Client: What is the starting design, and how does it sit? The target is a bacterial DUF1801 domain-containing protein, possibly just one domain of it.

Target: MQNCAGRRHSVASTLVSQIQLGRSLEMMSDIEAYNESQETDVDRLVCETLAKVIRKHLPKAECKIWHRHPVWFLDGNPIVGYSKQKAGIRLMFWSGASFDEDKLQPGTGKFKDASVIFTQADQIKVTELKRWIKKSKTIQWDYKNIVKRKGKLVRLV

Starting design: MEEEFIELFESLKEVADSPFGLLRVFAVFFIFAEENNLSDEEYKRVFERMEKEFEKYLEEQEQ

In silico complex, binder last:
Amino acid sequence: MQNCAGRRHSVASTLVSQIQLGRSLEMMSDIEAYNESQETDVDRLVCETLAKVIRKHLPKAECKIWHRHPVWFLDGNPIVGYSKQKAGIRLMFWSGASFDEDKLQPGTGKFKDASVIFTQADQIKVTELKRWIKKSKTIQWDYKNIVKRKGKLVRLV
Amino acid sequence: MEEEFIELFESLKEVADSPFGLLRVFAVFFIFAEENNLSDEEYKRVFERMEKEFEKYLEEQEQ
């Protein structure tokens, strides 16, 4: 029987890494399942296109279905996501109101979110979307801690 | 206090149809918490209750 302290130490570290990898792969498959579940080919293509560009330009972001829609996070702070609405696929940046981008329509209220709706995939201008994603890395309001701050939204970066 | 918040949440559920509607629900909670001067413990408890009610609402929309 090979039950050494060194084996237990190494095995525990390896298992944690495998669990973390498994969760990441499961979360991306959940995003793909959301995209494939859209009723029309048009909406499926919009979702697939958004996810591909976001994944390419936010490769270190954590992603999951959050409140039933795809969302990407940097260090636990929500950055960008999309959802099917009656009017189309709405792409939203949680801090997008501060991007100085005319096509991103600000939400109402105290938050800094802004969004745009796509009804066809050719409406997605990759150069423009890439620019918005780049801004989202360096312009962030701190939604992660909004509960601790009792609703006060402060600039993170 | 929780029951007052739940009544307000029920009136706003119809607009909380996406992550973006969630920001509206959060805004309602933050106004409620400030107006009722919630202690730190009350604040955490009501917020956790709000999250549970919102997840339950989203599950019902799947059916």
């Amino acid at each position: 029987m090979q039950n050494c302290a060194g084996r237990r130490h190494s095995v525990a570290s390896t298992l944690v890494s495998q669990i973390q990898l498994g969760r990441s792969l499961e979360m991306m498959s959940d995003i793909e399942a959301y995209n494939e579940s859209q009723e029309t080919d048009v909406d499926r293509l919009v979702c697939e296109t958004l996810a591909k560009v976001i994944r390419k330009h936010l490769p270190k972001a954590e992603c999951k279905i959050w409140h039933r829609h795809p969302v990407w996070f940097l260090d636990g702070n929500p950055i960008v996501g999309y959802s099917k609405q009656k009017a189309g696929i709405r792409l939203m940046f949680w801090s997008g109101a501060s991007f100085d981008e005319d096509k991103l329509q600000p939400g109402t209220g105290k938050f800094k979110d802004a969004s745009v709706i796509f009804t066809q995939a050719d409406q997605i201008k990759v150069t423009e979307l890439k620019r918005w994603i780049k801004k989202s890395k360096t312009i962030q309001w701190d939604y992660k801690n909004i509960v601790k701050r009792k609703g006060k939204l402060v600039r993170l970066v | 206090m929780e029951e007052e918040f739940i009544e307000l949440f029920e009136s706003l559920k119809e607009v909380a149809d996406s992550p973006f509607g969630l920001l509206r629900v959060f805004a309602v909670f933050f106004i409620f918490a400030e107006e009722n001067n919630l202690s730190d413990e009350e604040y955490k408890r009501v917020f956790e209750r709000m999250e549970k009610e919102f997840e339950k609402y989203l599950e019902e929309q799947e059916q």

Consultant: The structures and effects on binding here are a model's plausible estimates, not measurements. This 63-residue minibinder docks mainly through its second and third helices. On helix 2, F20 and L23 cover a patch around the target's M92, W94 and F111, while F30 reaches target I146, K150 and G151. Helix 3 runs from the target's V147 and K150 to its H67 and R68.

Client: What happens with S18D, A27W, Y43W and E62Y together?

Consultant: The binder's S18 hydrogen-bonds to target Q85, A27 rests on target F111, Y43 hydrogen-bonds to the backbone of target V147, and E62 pairs with target R68. This variant underperforms the start in silico, and no reliable pose emerges. Two bulky tryptophans may crowd the interface, though any of the changes could be responsible.

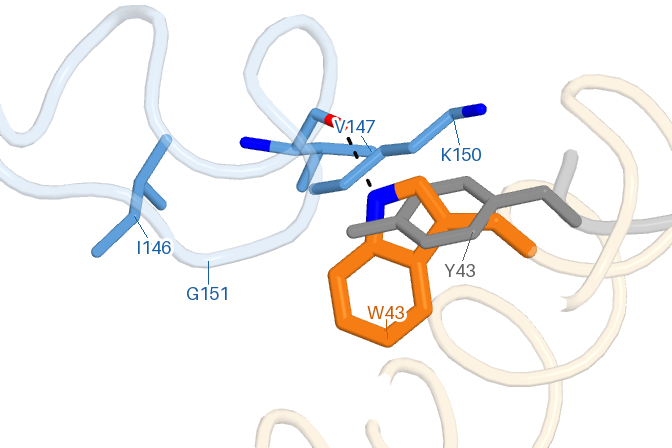
Y43W beside target I146, V147, K150 and G151, with the old side chain gray, the new one orange and target residues blue. These views use one predicted model apiece and draw its polar contacts as dashes; some don't hold up in repeat predictions, and the text doesn't count them.

Client: And L23I with D40I?

Consultant: The binder's L23 nestles among target W94, F111, D113 and Y143, and D40 forms a salt bridge with target K150. In silico the pair underperforms, leaving the docking uncertain. Isoleucine cannot keep the salt bridge, and its branch near the backbone may fit the leucine's site poorly.

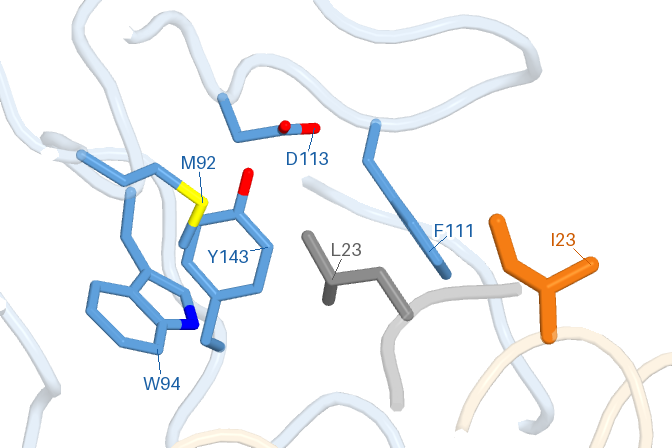
L23I, laid onto the earlier design's pose, with target M92, W94, F111, D113 and Y143.

Client: What about K44Y?

Consultant: K44, on binder helix 3, has no consistent partner on the target. The variant outperforms the start in silico and becomes the working design. The tyrosine lies against target V147, probably helping to cover that nonpolar side chain.

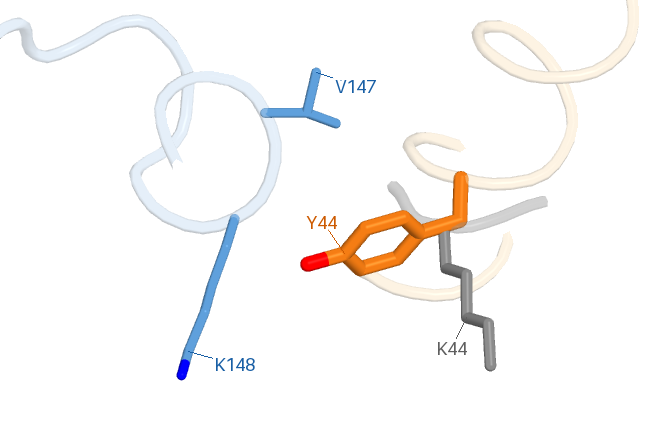
K44Y with target V147 and K148.

Client: How do F20A and L58A fare?

Consultant: At this stage the binder's F20 touches target M92, and L58 leans on target H67 and R68. Together the changes outperform the working design in silico, so both stay. The alanines only graze the target, but binder D17 gains a backbone hydrogen bond to target H69, and P19 meets target M92. Less bulk may let that region settle closer, even though binder Y44 leaves target V147, and E59 and E62 leave target R68.

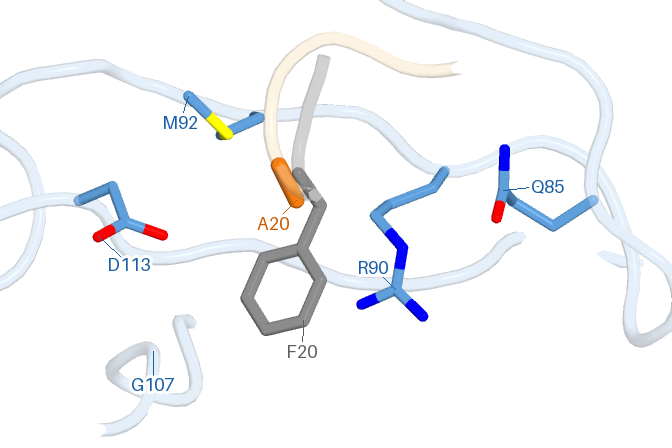
F20A with target Q85, R90, M92, G107 and D113.

Client: Suppose we make A27G, F47Y, K52R and E60K.

Consultant: The binder's A27 sits on target F111 and F47 on target V147, while K52 and E60 make no lasting contact. This set outperforms the working design in silico and is carried forward. G27 hardly reaches target F111, Y47 keeps the ring's contact, and R52 and K60 remain unengaged. These contacts do not explain the gain, and no single change can be credited.

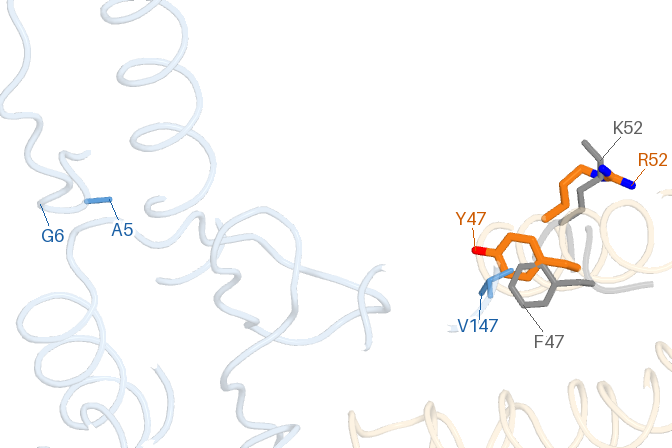
F47Y and K52R with target A5, G6 and V147.

Client: What do L22S, L23S, Y43N and F54Q do?

Consultant: The binder's L22 touches target W66 and H67, L23 fills the site by target F111, Y43 holds target V147 and K150, and F54 lies on target H67. The variant underperforms by a wide margin in silico, with no dependable pose. Making all these side chains smaller and more polar likely strips away too much nonpolar packing.

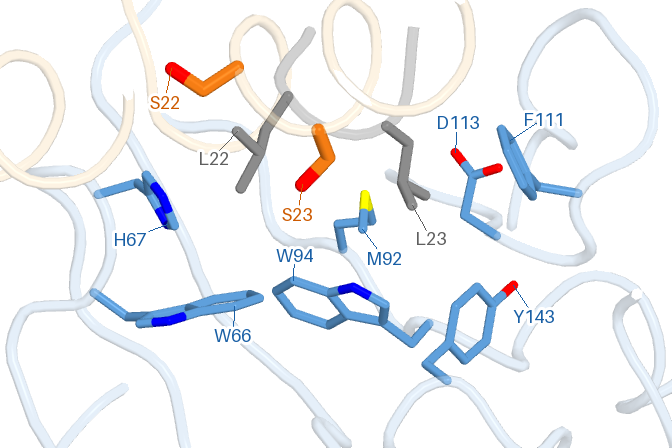
L23S and L22S, laid onto the earlier design's pose, with target W66, H67, M92, W94, F111, D113 and Y143.

Client: And Y43F alone?

Consultant: The binder's Y43 packs against target V147 and K150 and hydrogen-bonds to the V147 backbone. Phenylalanine underperforms it in silico. The ring keeps its packing but the hydrogen bond disappears, which suggests that the hydroxyl itself matters.

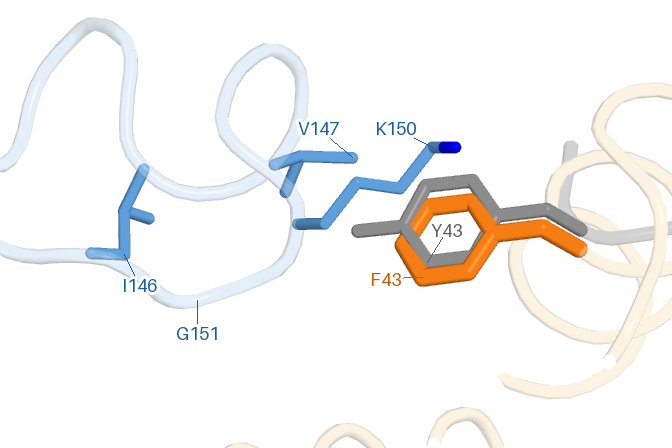
Y43F with target I146, V147, K150 and G151.

Client: What if S18D accompanies Y43F?

Consultant: The backbone of S18, in the binder's loop, now hydrogen-bonds to target H69, and Y43 sits as before. This variant underperforms the working design in silico. D18 hydrogen-bonds to target S83 and Q85 and forms a salt bridge with target R90, but F43 retains only target K150, and binder L22 and L23 slip off target W66 and W94. The new polar contacts apparently do not cover those losses.

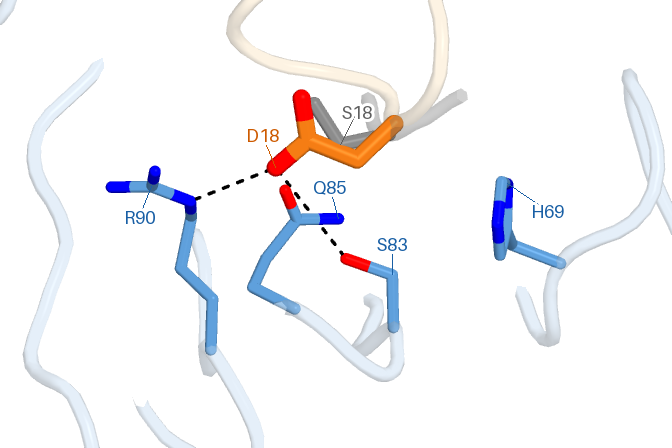
S18D with target H69, S83, Q85 and R90.

Client: And D17Q with Y43F?

Consultant: Y43 has the same partners, while binder D17 makes a salt bridge with target R68 and backbone hydrogen bonds to target H69 and Q85. In silico this combination underperforms heavily. Q17 keeps only the bond to H69, F43 touches only target K150, and binder E51 loses its hydrogen bond to target H67. The drop exceeds that for Y43F alone, so the aspartate's charge probably helps.

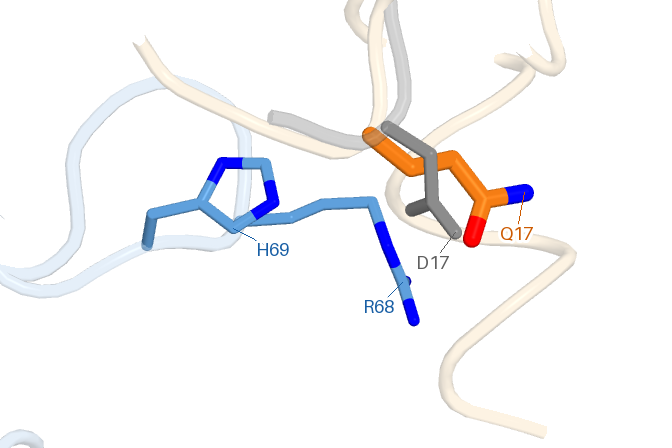
D17Q with target R68 and H69.

Client: What comes of F26Y and F30E?

Consultant: The binder's F26 just brushes target V147, whereas F30 is surrounded by target F111, I146, V147, K150 and G151. The variant severely underperforms in silico, and its placement is unresolved. Burying a charged glutamate in that largely nonpolar site is a likely cost, although F26Y may contribute.

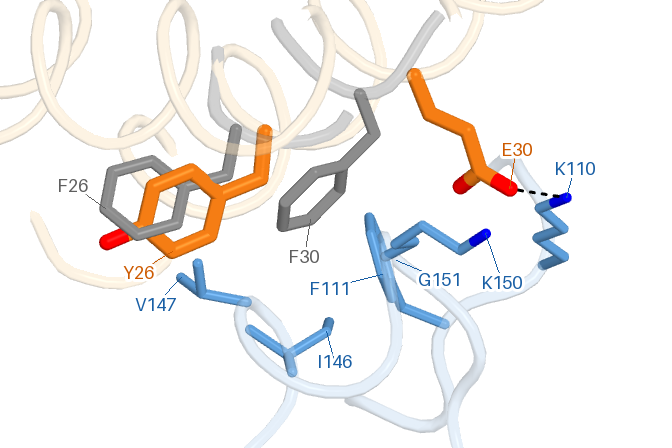
F30E and F26Y with target K110, F111, I146, V147, K150 and G151.

Client: How about F30T with Y57Q?

Consultant: F30 occupies that same site, and binder Y57 only skims target R68. The result is roughly level in silico, so the working design stands. T30 hydrogen-bonds to target K110 and stays against K150 and G151, while Q57 has no regular partner. Binder F26 moves onto target F111, and L23 trades target W94 for M92. Such repacking may offset the missing ring, along with lost contacts at target W66 and H67.

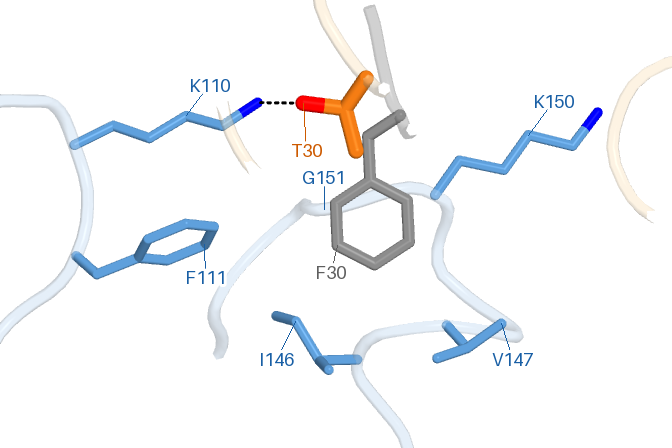
F30T with target K110, F111, I146, V147, K150 and G151.

Client: What about Y43F with E51S?

Consultant: The binder's Y43 hydrogen-bonds to the backbone of target V147, and E51 to target H67. Changing both underperforms sharply in silico. F43 still packs, but both bonds are gone, and S51 is seemingly too short to reach the target. Since Y43F alone costs less, the glutamate's bond probably counts too.

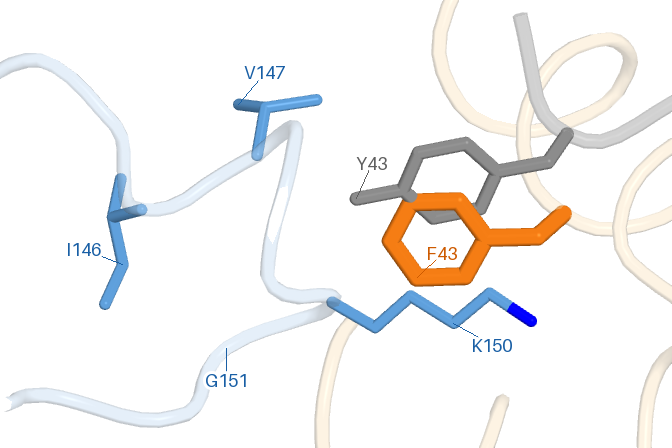
Y43F, from the variant with E51S, beside target I146, V147, K150 and G151.

Client: And L22V with Y57F?

Consultant: The binder's L22 contacts target W66 and H67, and Y57 is at the fringe of target R68. The pair outperforms the working design in silico and replaces it. V22 keeps H67, and F57 settles against R68. Binder F26 gains target H67, R24 gains target G107 and S18 gains target Q85, though L23 loses target W94. The smaller valine may make room for its neighbours, but its share cannot be separated from that of F57.

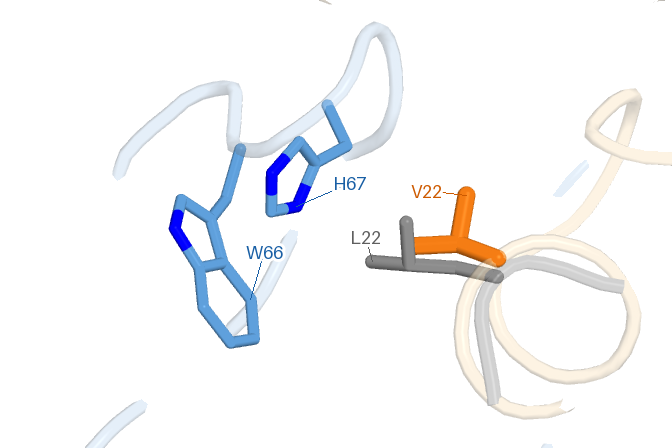
L22V with target W66 and H67.

Client: What follows from A20V, F30Y, D40G and Y43L?

Consultant: The binder's A20 lightly touches target R90, M92 and D113, F30 fills its site beside target I146, D40 pairs with target K150, and Y43 bonds to target V147. This variant underperforms drastically in silico and finds no convincing pose. Losing both the salt bridge and the hydrogen bond is a plausible cause, perhaps compounded by added bulk at binder positions 20 and 30.

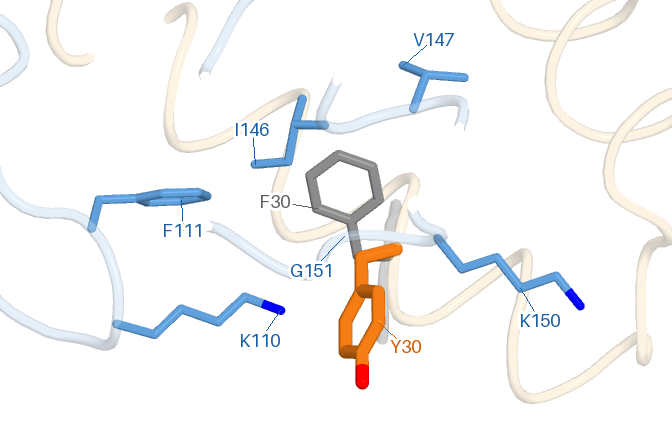
F30Y with target K110, F111, I146, V147, K150 and G151.

Client: What does V22F do?

Consultant: The binder's V22 rests on target H67. In silico, phenylalanine underperforms it by a long way. F22 still touches H67, but binder F26 loses target H67 and V147, and A16 loses its backbone hydrogen bond to target R68. The ring is probably too large and displaces its neighbours.

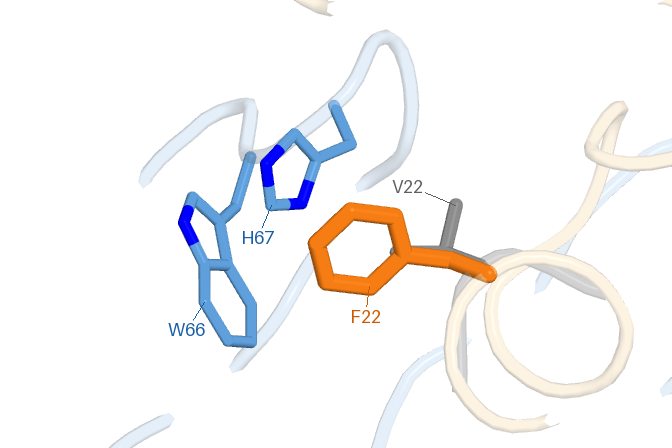
V22F with target W66 and H67.

Client: And Y43F in the present working design?

Consultant: The binder's Y43 still packs on target V147 and K150, with its bond to the V147 backbone. The change underperforms in silico here too. The ring stays but the bond goes, and binder R24 and F26 lose target G107 and V147, respectively. The hydroxyl may help position the wider interface.

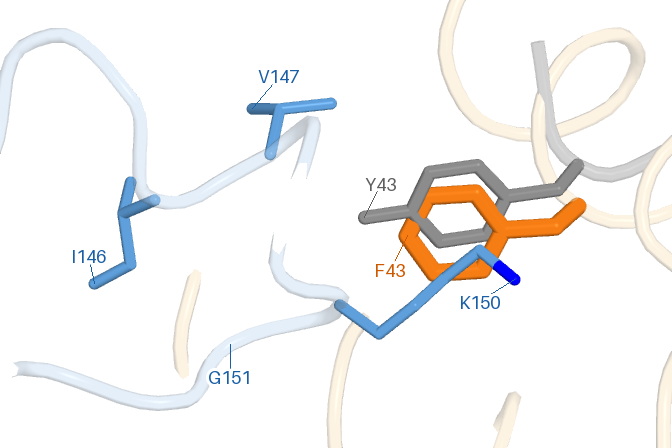
Y43F, in the design carrying V22 and F57, beside target I146, V147, K150 and G151.

Client: Which design comes out best overall?

Consultant: The one carrying F20A, L22V, A27G, K44Y, F47Y, K52R, Y57F, L58A and E60K. It far outperforms the start in silico, and its interface is predicted with confidence.

Final design: MEEEFIELFESLKEVADSPAGVLRVFGVFFIFAEENNLSDEEYYRVYERMEREFEKFAEKQEQ

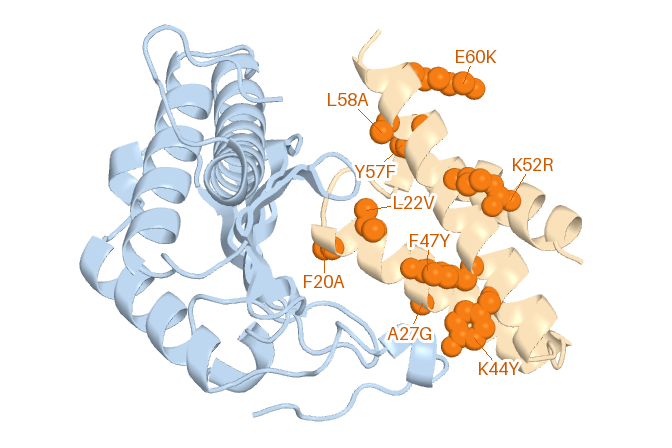
The whole final complex, with the target pale blue, the binder pale orange and side chains that differ from the start as orange spheres.

Client: So what does this target want from a binder?

Consultant: The predictions favor nonpolar packing held in place by well-aimed polar contacts. The clearest preference is tyrosine at binder position 43, bonding to the backbone of target V147. They also favor E51 for target H67 and probably D17 near target R68 and H69. D40, opposite target K150, and L23, by target F111 and Y143, look worth keeping, though neither is changed alone.

Aromatic rings at binder positions 26, 47, 54 and 57 cover target V147, H67 and R68. F30 fills the site by target I146, although a variant with threonine there holds level. Small side chains appear to suit binder positions 20, 22 and 58. The predictions argue against a bulky ring at 22 and against removing the hydroxyl at 43, and more tentatively against a charge at 30 or replacing the nonpolar face with polar residues.